The starting design was an antibody Fv set against an acyl carrier protein from Micromonospora, with its binding loops spread over one face of the target. Binding effects and structures throughout were computed; nothing was measured.

Target sequence: MTTTAVLVEVLAGKLEMPSSEISESATFEELAADSLTLLEMSLALEKRLKVRIDEGTLQPEHRITEAAEILESLPRLA

Starting design: VH: EVQLVESGGGLVQPGRSLRLSCAASGFTFSLYWMHWVRQVPGKGLEWVSGISLSSSTIGYVKSVKGRFTISRDNAKNSLYLQMNSLRAEDTALYYCVKMRFYSGLGDDSQSWGQGTLVTVSS VL: DIQMTQSPSTLSASVGDRVTITCRASQSIESRLAWYQQKPGKAPKFLIYKASTLHRGTPSRFSGSGDGTEFSLTISSLQPDDFATYYCLEWYTEVFTFGQGTKVEIK

Computed backbone of the complex, before any changes:
């Protein structure tokens, strides 16, 4: 799966909505993902992608596509 | 405008210590990995150490591990490198570097300071 | 630590030449490789990340390729501004490694 697809899948689960309703061009803020949702999503993504995601890495103004690129830019867990 | 200003370099004898500082401005410091990179004049680049946003992940090049300690203070927009047990081969210009391998919202993904010179000599 | 072997160390070329520089990693780094350009007395300039993605402002004559252990930077038609030293950098884990550098100089 692509990083974008993993991100959409995890976010859809946290927001309790179908993945097909999540536009990749939307920001987390536009999808009403609050700070708790971003934290929970980040913890799930650390496990799925095997990267360390510091608090604050994903921001409300990031678009899904931007967030996927940010996640792809992170070092792997050693 | 992004600014990274290193300080604390100088001439020291082998076995002594120095503490480098980097004052950051013009960007949200707490959102970036910060790094130290060094370069002997006329020679190649060597990555020295890096520290994640919250300091939860820290790396060191093998030659400095156990001697150098990287740290950051996000409230003061500052990056530090404590250098103990200095050796002649640590002589270099030390750069403070803001690194991100993604451009984000159109801001600069990477910025380099001017460097601070460390000379370790008898 | 991952070893990065960059070749050649020095490359002599003329304006208009196609130039290729390589980096080899001692283990797979996936696509976690960047390329930098440095001119004397200046800080390095970020050119390419994720092996092949051009950073904003990088001229289109630059291209990167590779994944895993073998990577290349190509300049399709060398310009006077391109005479510089080039470095690869891997960021696979929390310990990063630069290649030794390739000096591209006028023939």
């Amino acid at each position: 799966m692509t990083t974008t697809a993993v991100l959409v899948e995890v976010l859809a689960g946290k927001l309790e909505m179908p993945s097909s309703e999540i536009s990749e061009s939307a920001t987390f803020e536009e999808l009403a993902a609050d700070s708790l949702t971003l934290l929970e999503m980040s913890l799930a993504l650390e496990k799925r992608l095997k990267v360390r995601i510091d608090e604050g890495t994903l921001q409300p103004e990031h678009r899904i596509t931007e967030a996927a690129e940010i996640l792809e830019s992170l070092p792997r867990l050693a | 405008e992004v600014q990274l200003v290193e300080s604390g370099g100088g001439l020291v004898q082998p076995g002594r210590s120095l503490r480098l500082s980097c004052a950051a401005s013009g960007f949200t410091f707490s959102l970036y990995w910060m790094h130290w990179v060094r370069q002997v004049p006329g020679k190649g680049l060597e990555w020295v150490s890096g520290i994640s946003l919250s300091s939860s992940t820290i790396g060191y090049v093998k030659s400095v591990k156990g001697r150098f300690t990287i740290s950051r203070d996000n409230a003061k927009n500052s990056l530090y490198l404590q250098m103990n047990s200095l050796r002649a081969e640590d002589t270099a210009l030390y750069y403070c570097v803001k690194m991100r391998f993604y451009s984000g919202l159109g801001d600069d993904s990477q910025s380099w300071g001017q460097g601070t010179l460390v000379t370790v000599s008898s | 630590d991952i070893q990065m072997t960059q070749s050649p160390s020095t490359l002599s070329a003329s304006v208009g030449d196609r130039v290729t520089i390589t980096c080899r990693a001692s283990q797979s780094i996936e696509s976690r490789l960047a390329w930098y350009q440095q001119k004397p007395g200046k800080a390095p300039k970020f050119l390419i990340y994720k092996a092949s993605t051009l950073h904003r402002g990088t001229p289109s004559r630059f291209s990167g390729s590779g994944d895993g252990t073998e990577f290349s930077l190509t300049i399709s038609s060398l310009q006077p501004d391109d005479f510089a030293t080039y470095y690869c950098l891997e960021w696979y884990t929390e310990v990063f490694t630069f290649g030794q550098g390739t000096k591209v100089e006028i023939k």

Residues were numbered sequentially along each chain. In CDR-H2, heavy-chain S52, L53, S54 and S56 all hydrogen-bonded to target D54, while CDR-H3 rested on the helix bearing target E66, E69 and I70. Heavy-chain W33 and light-chain W91 and F96 surrounded target P75. Light-chain E30, R32 and Y92 met target R76, and light-chain K50 formed a salt bridge with target E72. Each round edited the template, the best design up to that point.

Round 1 combined heavy-chain S54T with light-chain R32N, and predicted binding was stronger. The threonine kept both backbone and side-chain hydrogen bonds to target D54 and added packing against it. The asparagine gave up the arginine's packing on target R76 and its bond to the L74 backbone, but also removed a positive charge beside R76. Light-chain K50 traded its salt bridge for a bond to the target E72 backbone, coming near R76 itself. Either edit could have supplied the benefit, and both entered the template.

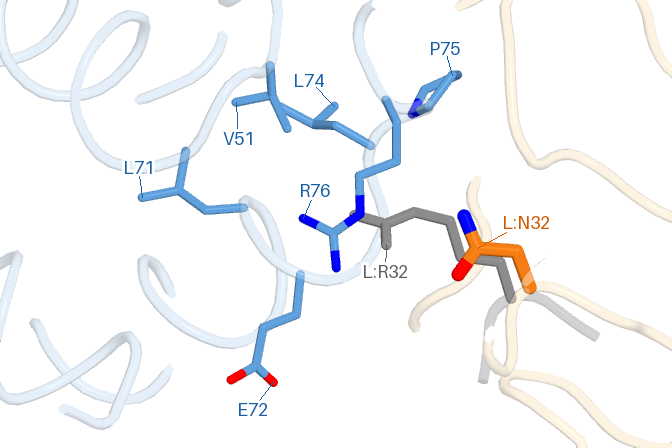
Light-chain R32N near target L74 and R76, with the old side chain gray, the new one orange and target residues blue. Dashes in these pictures mark polar contacts in a single prediction; a bond that most other predictions lack is treated as absent in the text.

In round 2, heavy-chain S52D/T57G/L105Q caused a large predicted loss. In the template, S52 had hydrogen-bonded to target D54, T57 had grazed target R52 and D54, and L105 had lain against target H62. The variant could not be placed reliably. Repulsion between the new aspartate and target D54 was a plausible cause, although the other edits may have contributed.

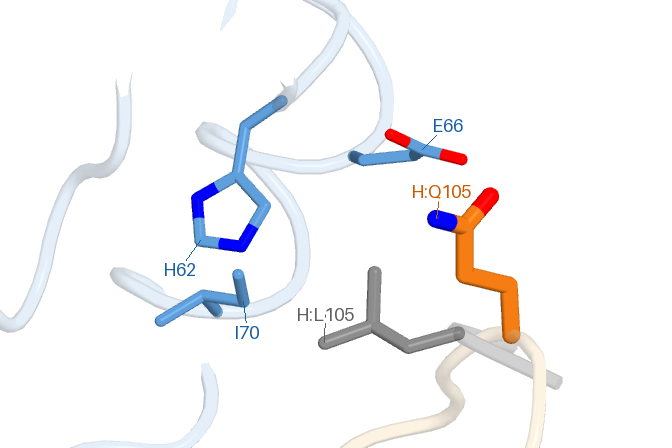
Heavy-chain L105Q, overlaid on the template's pose, with target H62, E66 and I70.

Heavy-chain S52T/F101L, in round 3, made predicted binding much weaker. Again no dependable binding geometry emerged. F101 had only brushed target S73, whereas S52 had bonded to target D54. Since threonine retains a hydroxyl, the site may have lacked room for its extra methyl group, but an effect of the leucine could not be excluded.

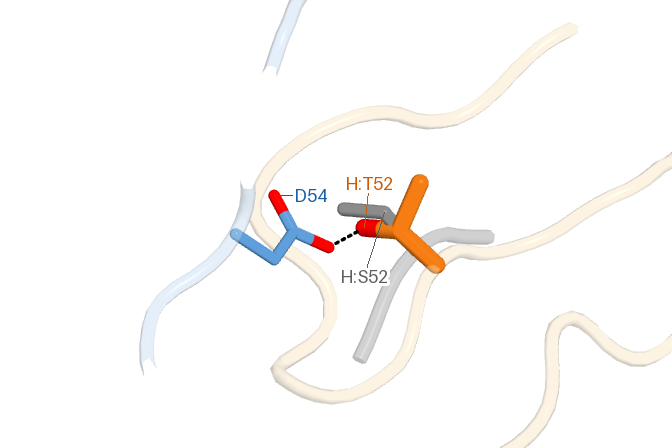
Heavy-chain S52T beside target D54.

Round 4 joined heavy-chain S55G/T57Q to light-chain N32L and produced a predicted gain. The glutamine packed on target R52 and the leucine on target R76, where the shorter residues had made only glancing contact. Both could plausibly lie along an arginine's hydrocarbon stem without opposing its charge. The glycine, like the serine, hardly met target D54. Heavy-chain L31 now packed on target G56, and light-chain K50 recovered its salt bridge to target E72 and left R76. All three edits were carried forward, their separate contributions unknown.

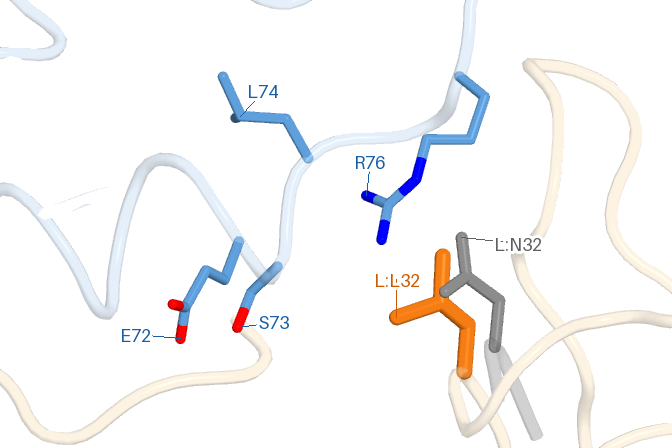
Light-chain N32L with target E72, S73, L74 and R76.

With heavy-chain L53I/L105P in round 5, predicted binding was essentially unchanged. The isoleucine preserved the backbone bond to target D54 and the packing on D54 and G56, and also reached target T57. The proline lost the contact with target H62, and heavy-chain L31 left target G56. These differences either balanced or mattered little, and the template stayed as it was.

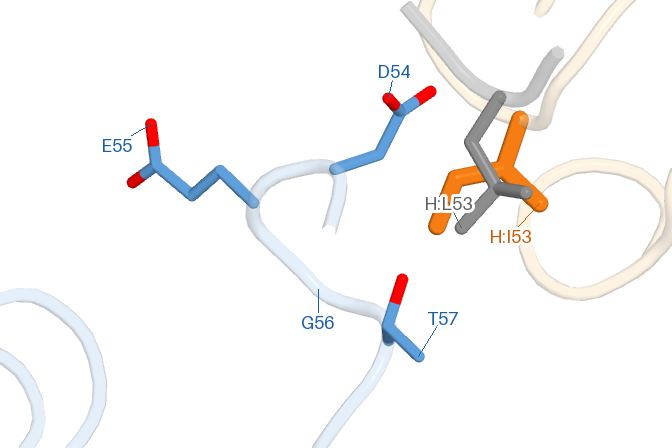
Heavy-chain L53I along target D54, E55, G56 and T57.

Round 6, heavy-chain S56D with light-chain L32I, was predicted to destabilize the complex strongly. The serine had hydrogen-bonded to target D54 and packed on target R52. The aspartate kept only the backbone bond to R52 and set a negative charge next to D54, and heavy-chain L31 lost its contact with target G56. Because the isoleucine still packed on target R76, exchanging a hydrogen bond for repulsion was the likelier explanation.

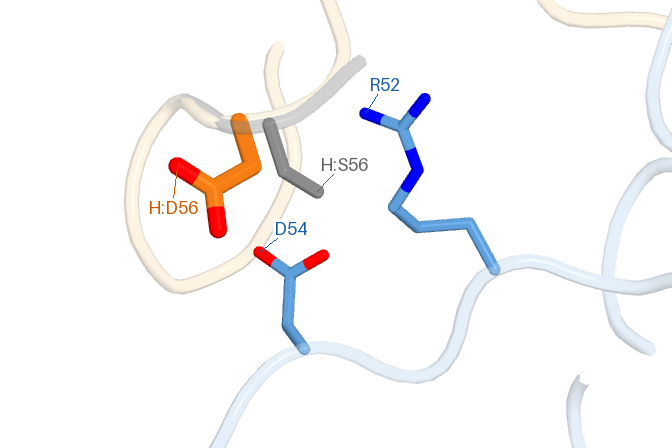
Heavy-chain S56D with target R52 and D54.

In round 7, heavy-chain G55K and light-chain E30H/T93S sharply reduced predicted binding. The variant's position on the target was uncertain. Of the replaced residues, only light-chain E30 had made a substantial contact, a salt bridge to target R76 that histidine could not reproduce. Heavy-chain G55 and light-chain T93 had been peripheral, though losing the glycine might also have strained the CDR-H2 turn.

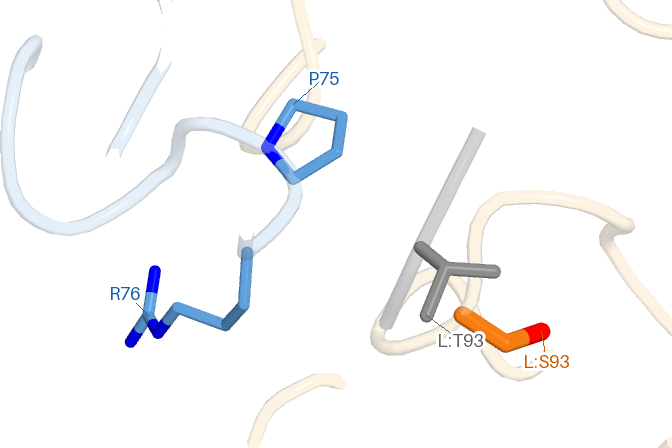
Light-chain T93S, overlaid on the template's pose, near target P75 and R76.

The predicted effect of heavy-chain L31Y/S52Y in round 8 was strongly negative. Y31 packed on target Q59 instead of G56. Y52 spread across target R52, D54 and P75 but lost the serine's hydrogen bond to D54. Broader contact evidently did not compensate, consistent with a need for a small, precisely placed hydroxyl at heavy-chain position 52, though the two tyrosines were not tested separately.

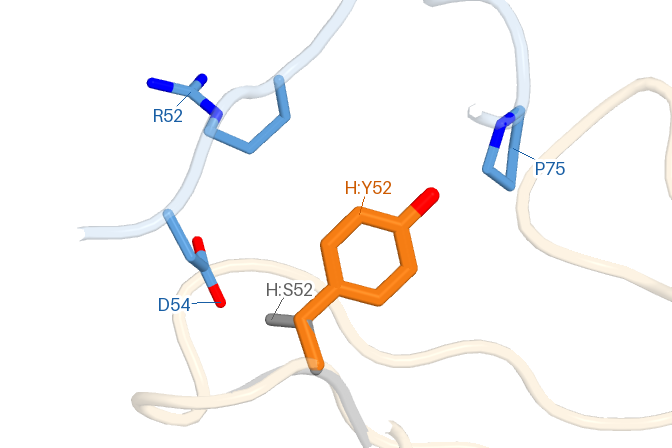
Heavy-chain S52Y with target R52, D54 and P75.

Round 9 brought together heavy-chain S56N and light-chain L32Y/W91G, and predicted binding was far weaker. No reliable arrangement of the complex was found. Light-chain W91 had bonded to the backbone of target S73 and packed on P75, and a glycine would remove the whole indole ring. The other edits altered residues contacting target R52, D54 and R76, so the loss had several possible sources.

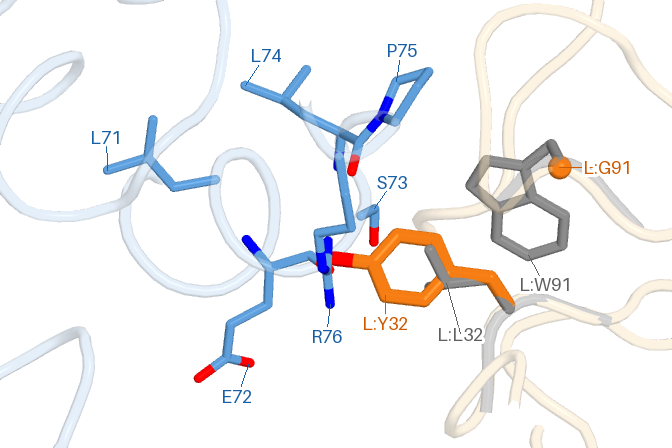
Light-chain L32Y/W91G, overlaid on the template's pose, beside target L71 through R76.

Light-chain K50N/Y92N led to a large predicted loss in round 10. K50 had supplied the salt bridge to target E72, while Y92 had packed on target R76 and bonded to it backbone to backbone. The new contacts could not be established with confidence, but two asparagines offered neither the positive charge nor the broad aromatic surface those partners had met.

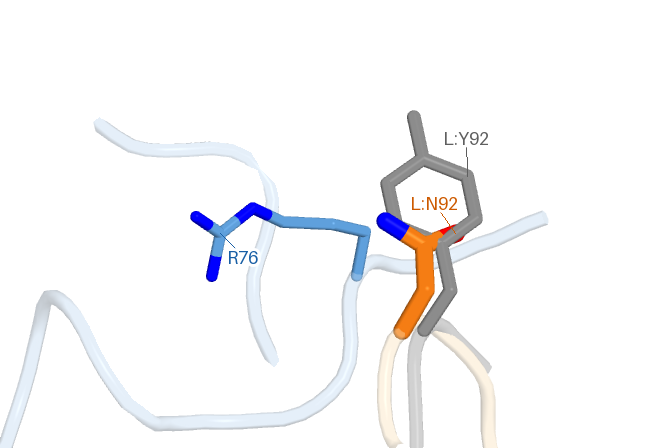
Light-chain Y92N, overlaid on the template's pose, with target R76.

In round 11, heavy-chain L53S/F101Y with light-chain T93R greatly reduced predicted binding. The antibody shifted on the target. S53 gained a side-chain hydrogen bond to target D54 but lost the leucine's packing, and neighboring heavy-chain T54 lost its backbone bond to D54. Y101 only skimmed target L74, lacking the backbone bond that F101 made to target S73 in this template. Light-chain R93 packed on target R76, but the new contacts apparently did not offset the disturbance.

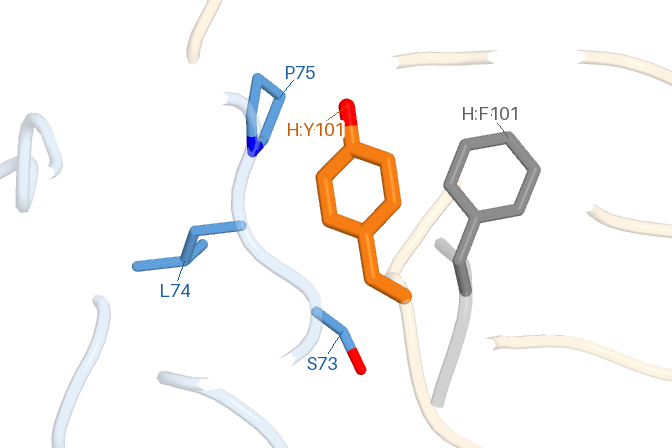
Heavy-chain F101Y near target S73, L74 and P75.

Predicted binding was weaker with light-chain Y92K/F96L in round 12. The lysine retained both the backbone bond and the packing with target R76. The leucine, however, made no consistent contact where the phenylalanine had packed on target P75, and light-chain W91 lost its packing there too. Aromatic faces stack well against proline rings, so thinning this cluster probably contributed to the loss.

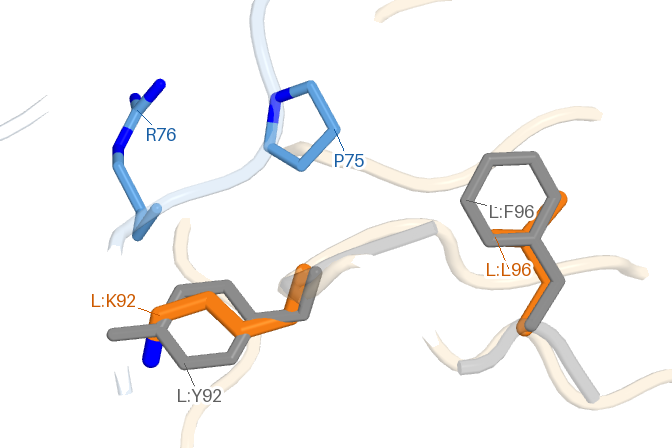
Light-chain Y92K/F96L with target P75 and R76.

Round 13 introduced heavy-chain G55L/L105W, and the predicted effect was negative. L55 made no lasting contact with the target, and W105 merely grazed target E66 instead of packing on H62. Since the H62 contact had been lost without net cost in round 5, the contacts explained little. The tryptophan's bulk or the removal of glycine from the turn may have mattered.

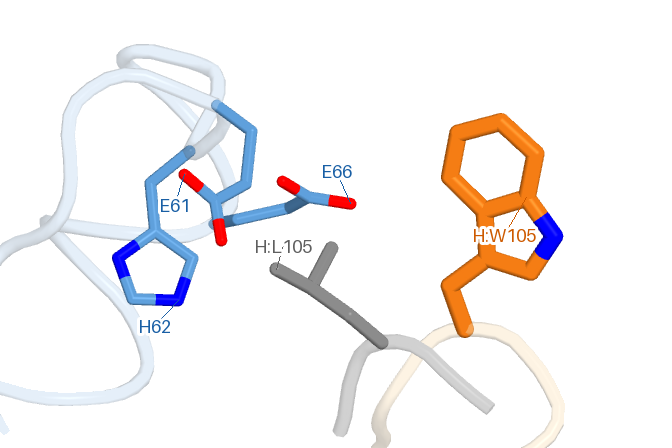
Heavy-chain L105W near target E61, H62 and E66.

Heavy-chain Y102L/L105V with light-chain F96Y, in round 14, left predicted binding about the same. L102 kept the packing on target I70 but not S73, and V105 packed on target E66 and I70 in place of H62. Light-chain Y96 only lightly touched target P75, and heavy-chain F101 lost its backbone bond to S73. The helix seemed to accept more than one hydrophobic arrangement, and the template was retained.

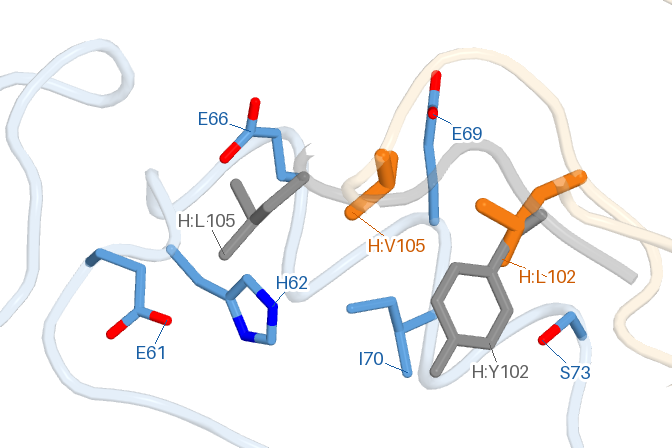
Heavy-chain Y102L/L105V with target H62, E66, E69, I70 and S73.

In round 15, heavy-chain F101L and light-chain F96W were together predicted to destabilize the complex. The leucine lost the backbone bond to target S73, and the tryptophan made only marginal contact with target P75, so a larger ring did not give closer packing. Similar contact losses had been tolerated in round 14, suggesting either compensation there or an additional cost here in the antibody's own packing.

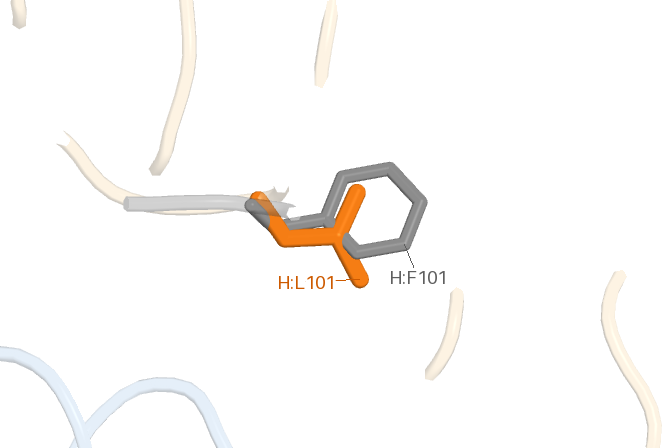
Heavy-chain F101L, with no target residue close enough to be drawn.

Round 16 tested heavy-chain L53P/Q57R, and predicted binding was much weaker. Proline lacks a backbone NH, and although P53 still packed on target D54, its backbone bond was gone. The bonds from heavy-chain S52 and T54 to D54 disappeared as well. R57 kept the packing on target R52 but placed two positive charges together. Both the disrupted network and the repulsion could have contributed.

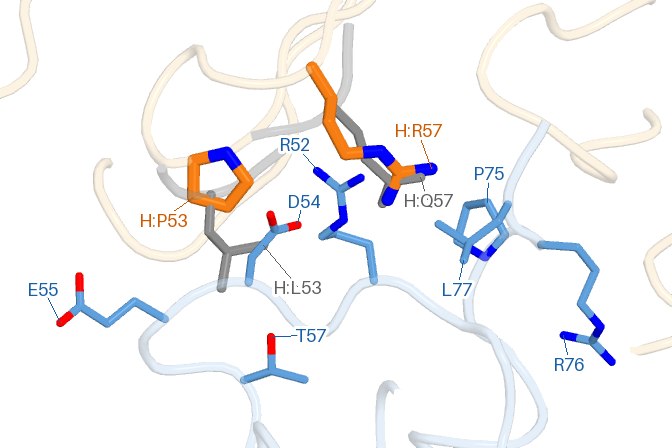
Heavy-chain L53P/Q57R with surrounding target residues including R52, D54, E55 and T57.

The best design overall was the one from round 4, carrying heavy-chain S54T/S55G/T57Q and light-chain R32L relative to the start. Its predicted binding was improved, and its interface was modelled with confidence.

Final design: VH: EVQLVESGGGLVQPGRSLRLSCAASGFTFSLYWMHWVRQVPGKGLEWVSGISLTGSQIGYVKSVKGRFTISRDNAKNSLYLQMNSLRAEDTALYYCVKMRFYSGLGDDSQSWGQGTLVTVSS VL: DIQMTQSPSTLSASVGDRVTITCRASQSIESLLAWYQQKPGKAPKFLIYKASTLHRGTPSRFSGSGDGTEFSLTISSLQPDDFATYYCLEWYTEVFTFGQGTKVEIK

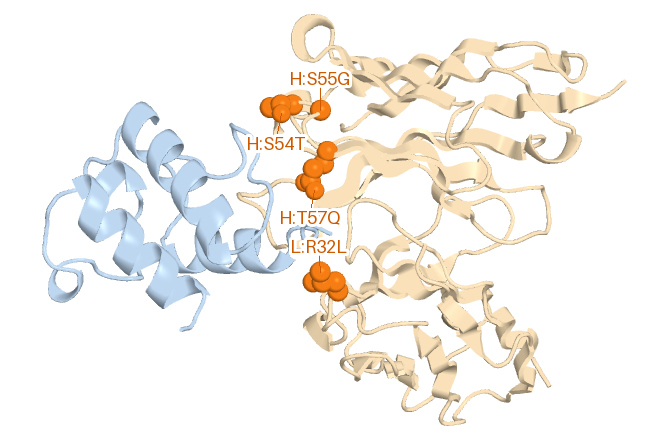
The final complex, with the target pale blue, the antibody pale orange and side chains that differ from the start as orange spheres.

Because edits always came in groups, the preferences at individual positions remained inferences. At target D54, the predictions favored a cluster of neutral hydrogen-bond donors: serine at heavy-chain 52 and 56, threonine at 54, and the backbone of a leucine or isoleucine at 53. Variants with acidic residues here, proline at 53 or any tested replacement of S52 fared poorly. Glycine at heavy-chain 55 and an uncharged glutamine at 57, alongside target R52, completed the favored loop.

At the other end of the site, the predictions favored aromatic packing around target P75 from heavy-chain W33 and light-chain W91 and F96, with heavy-chain F101 kept beside target S73. Target R76 was best served by light-chain E30 for charge and L32 and Y92 for packing, and target E72 by light-chain K50. Heavy-chain 102 and 105 were more tolerant, accepting smaller hydrophobic residues against the helix. The predictions argued against placing like charges together or giving up an established hydrogen bond for extra bulk.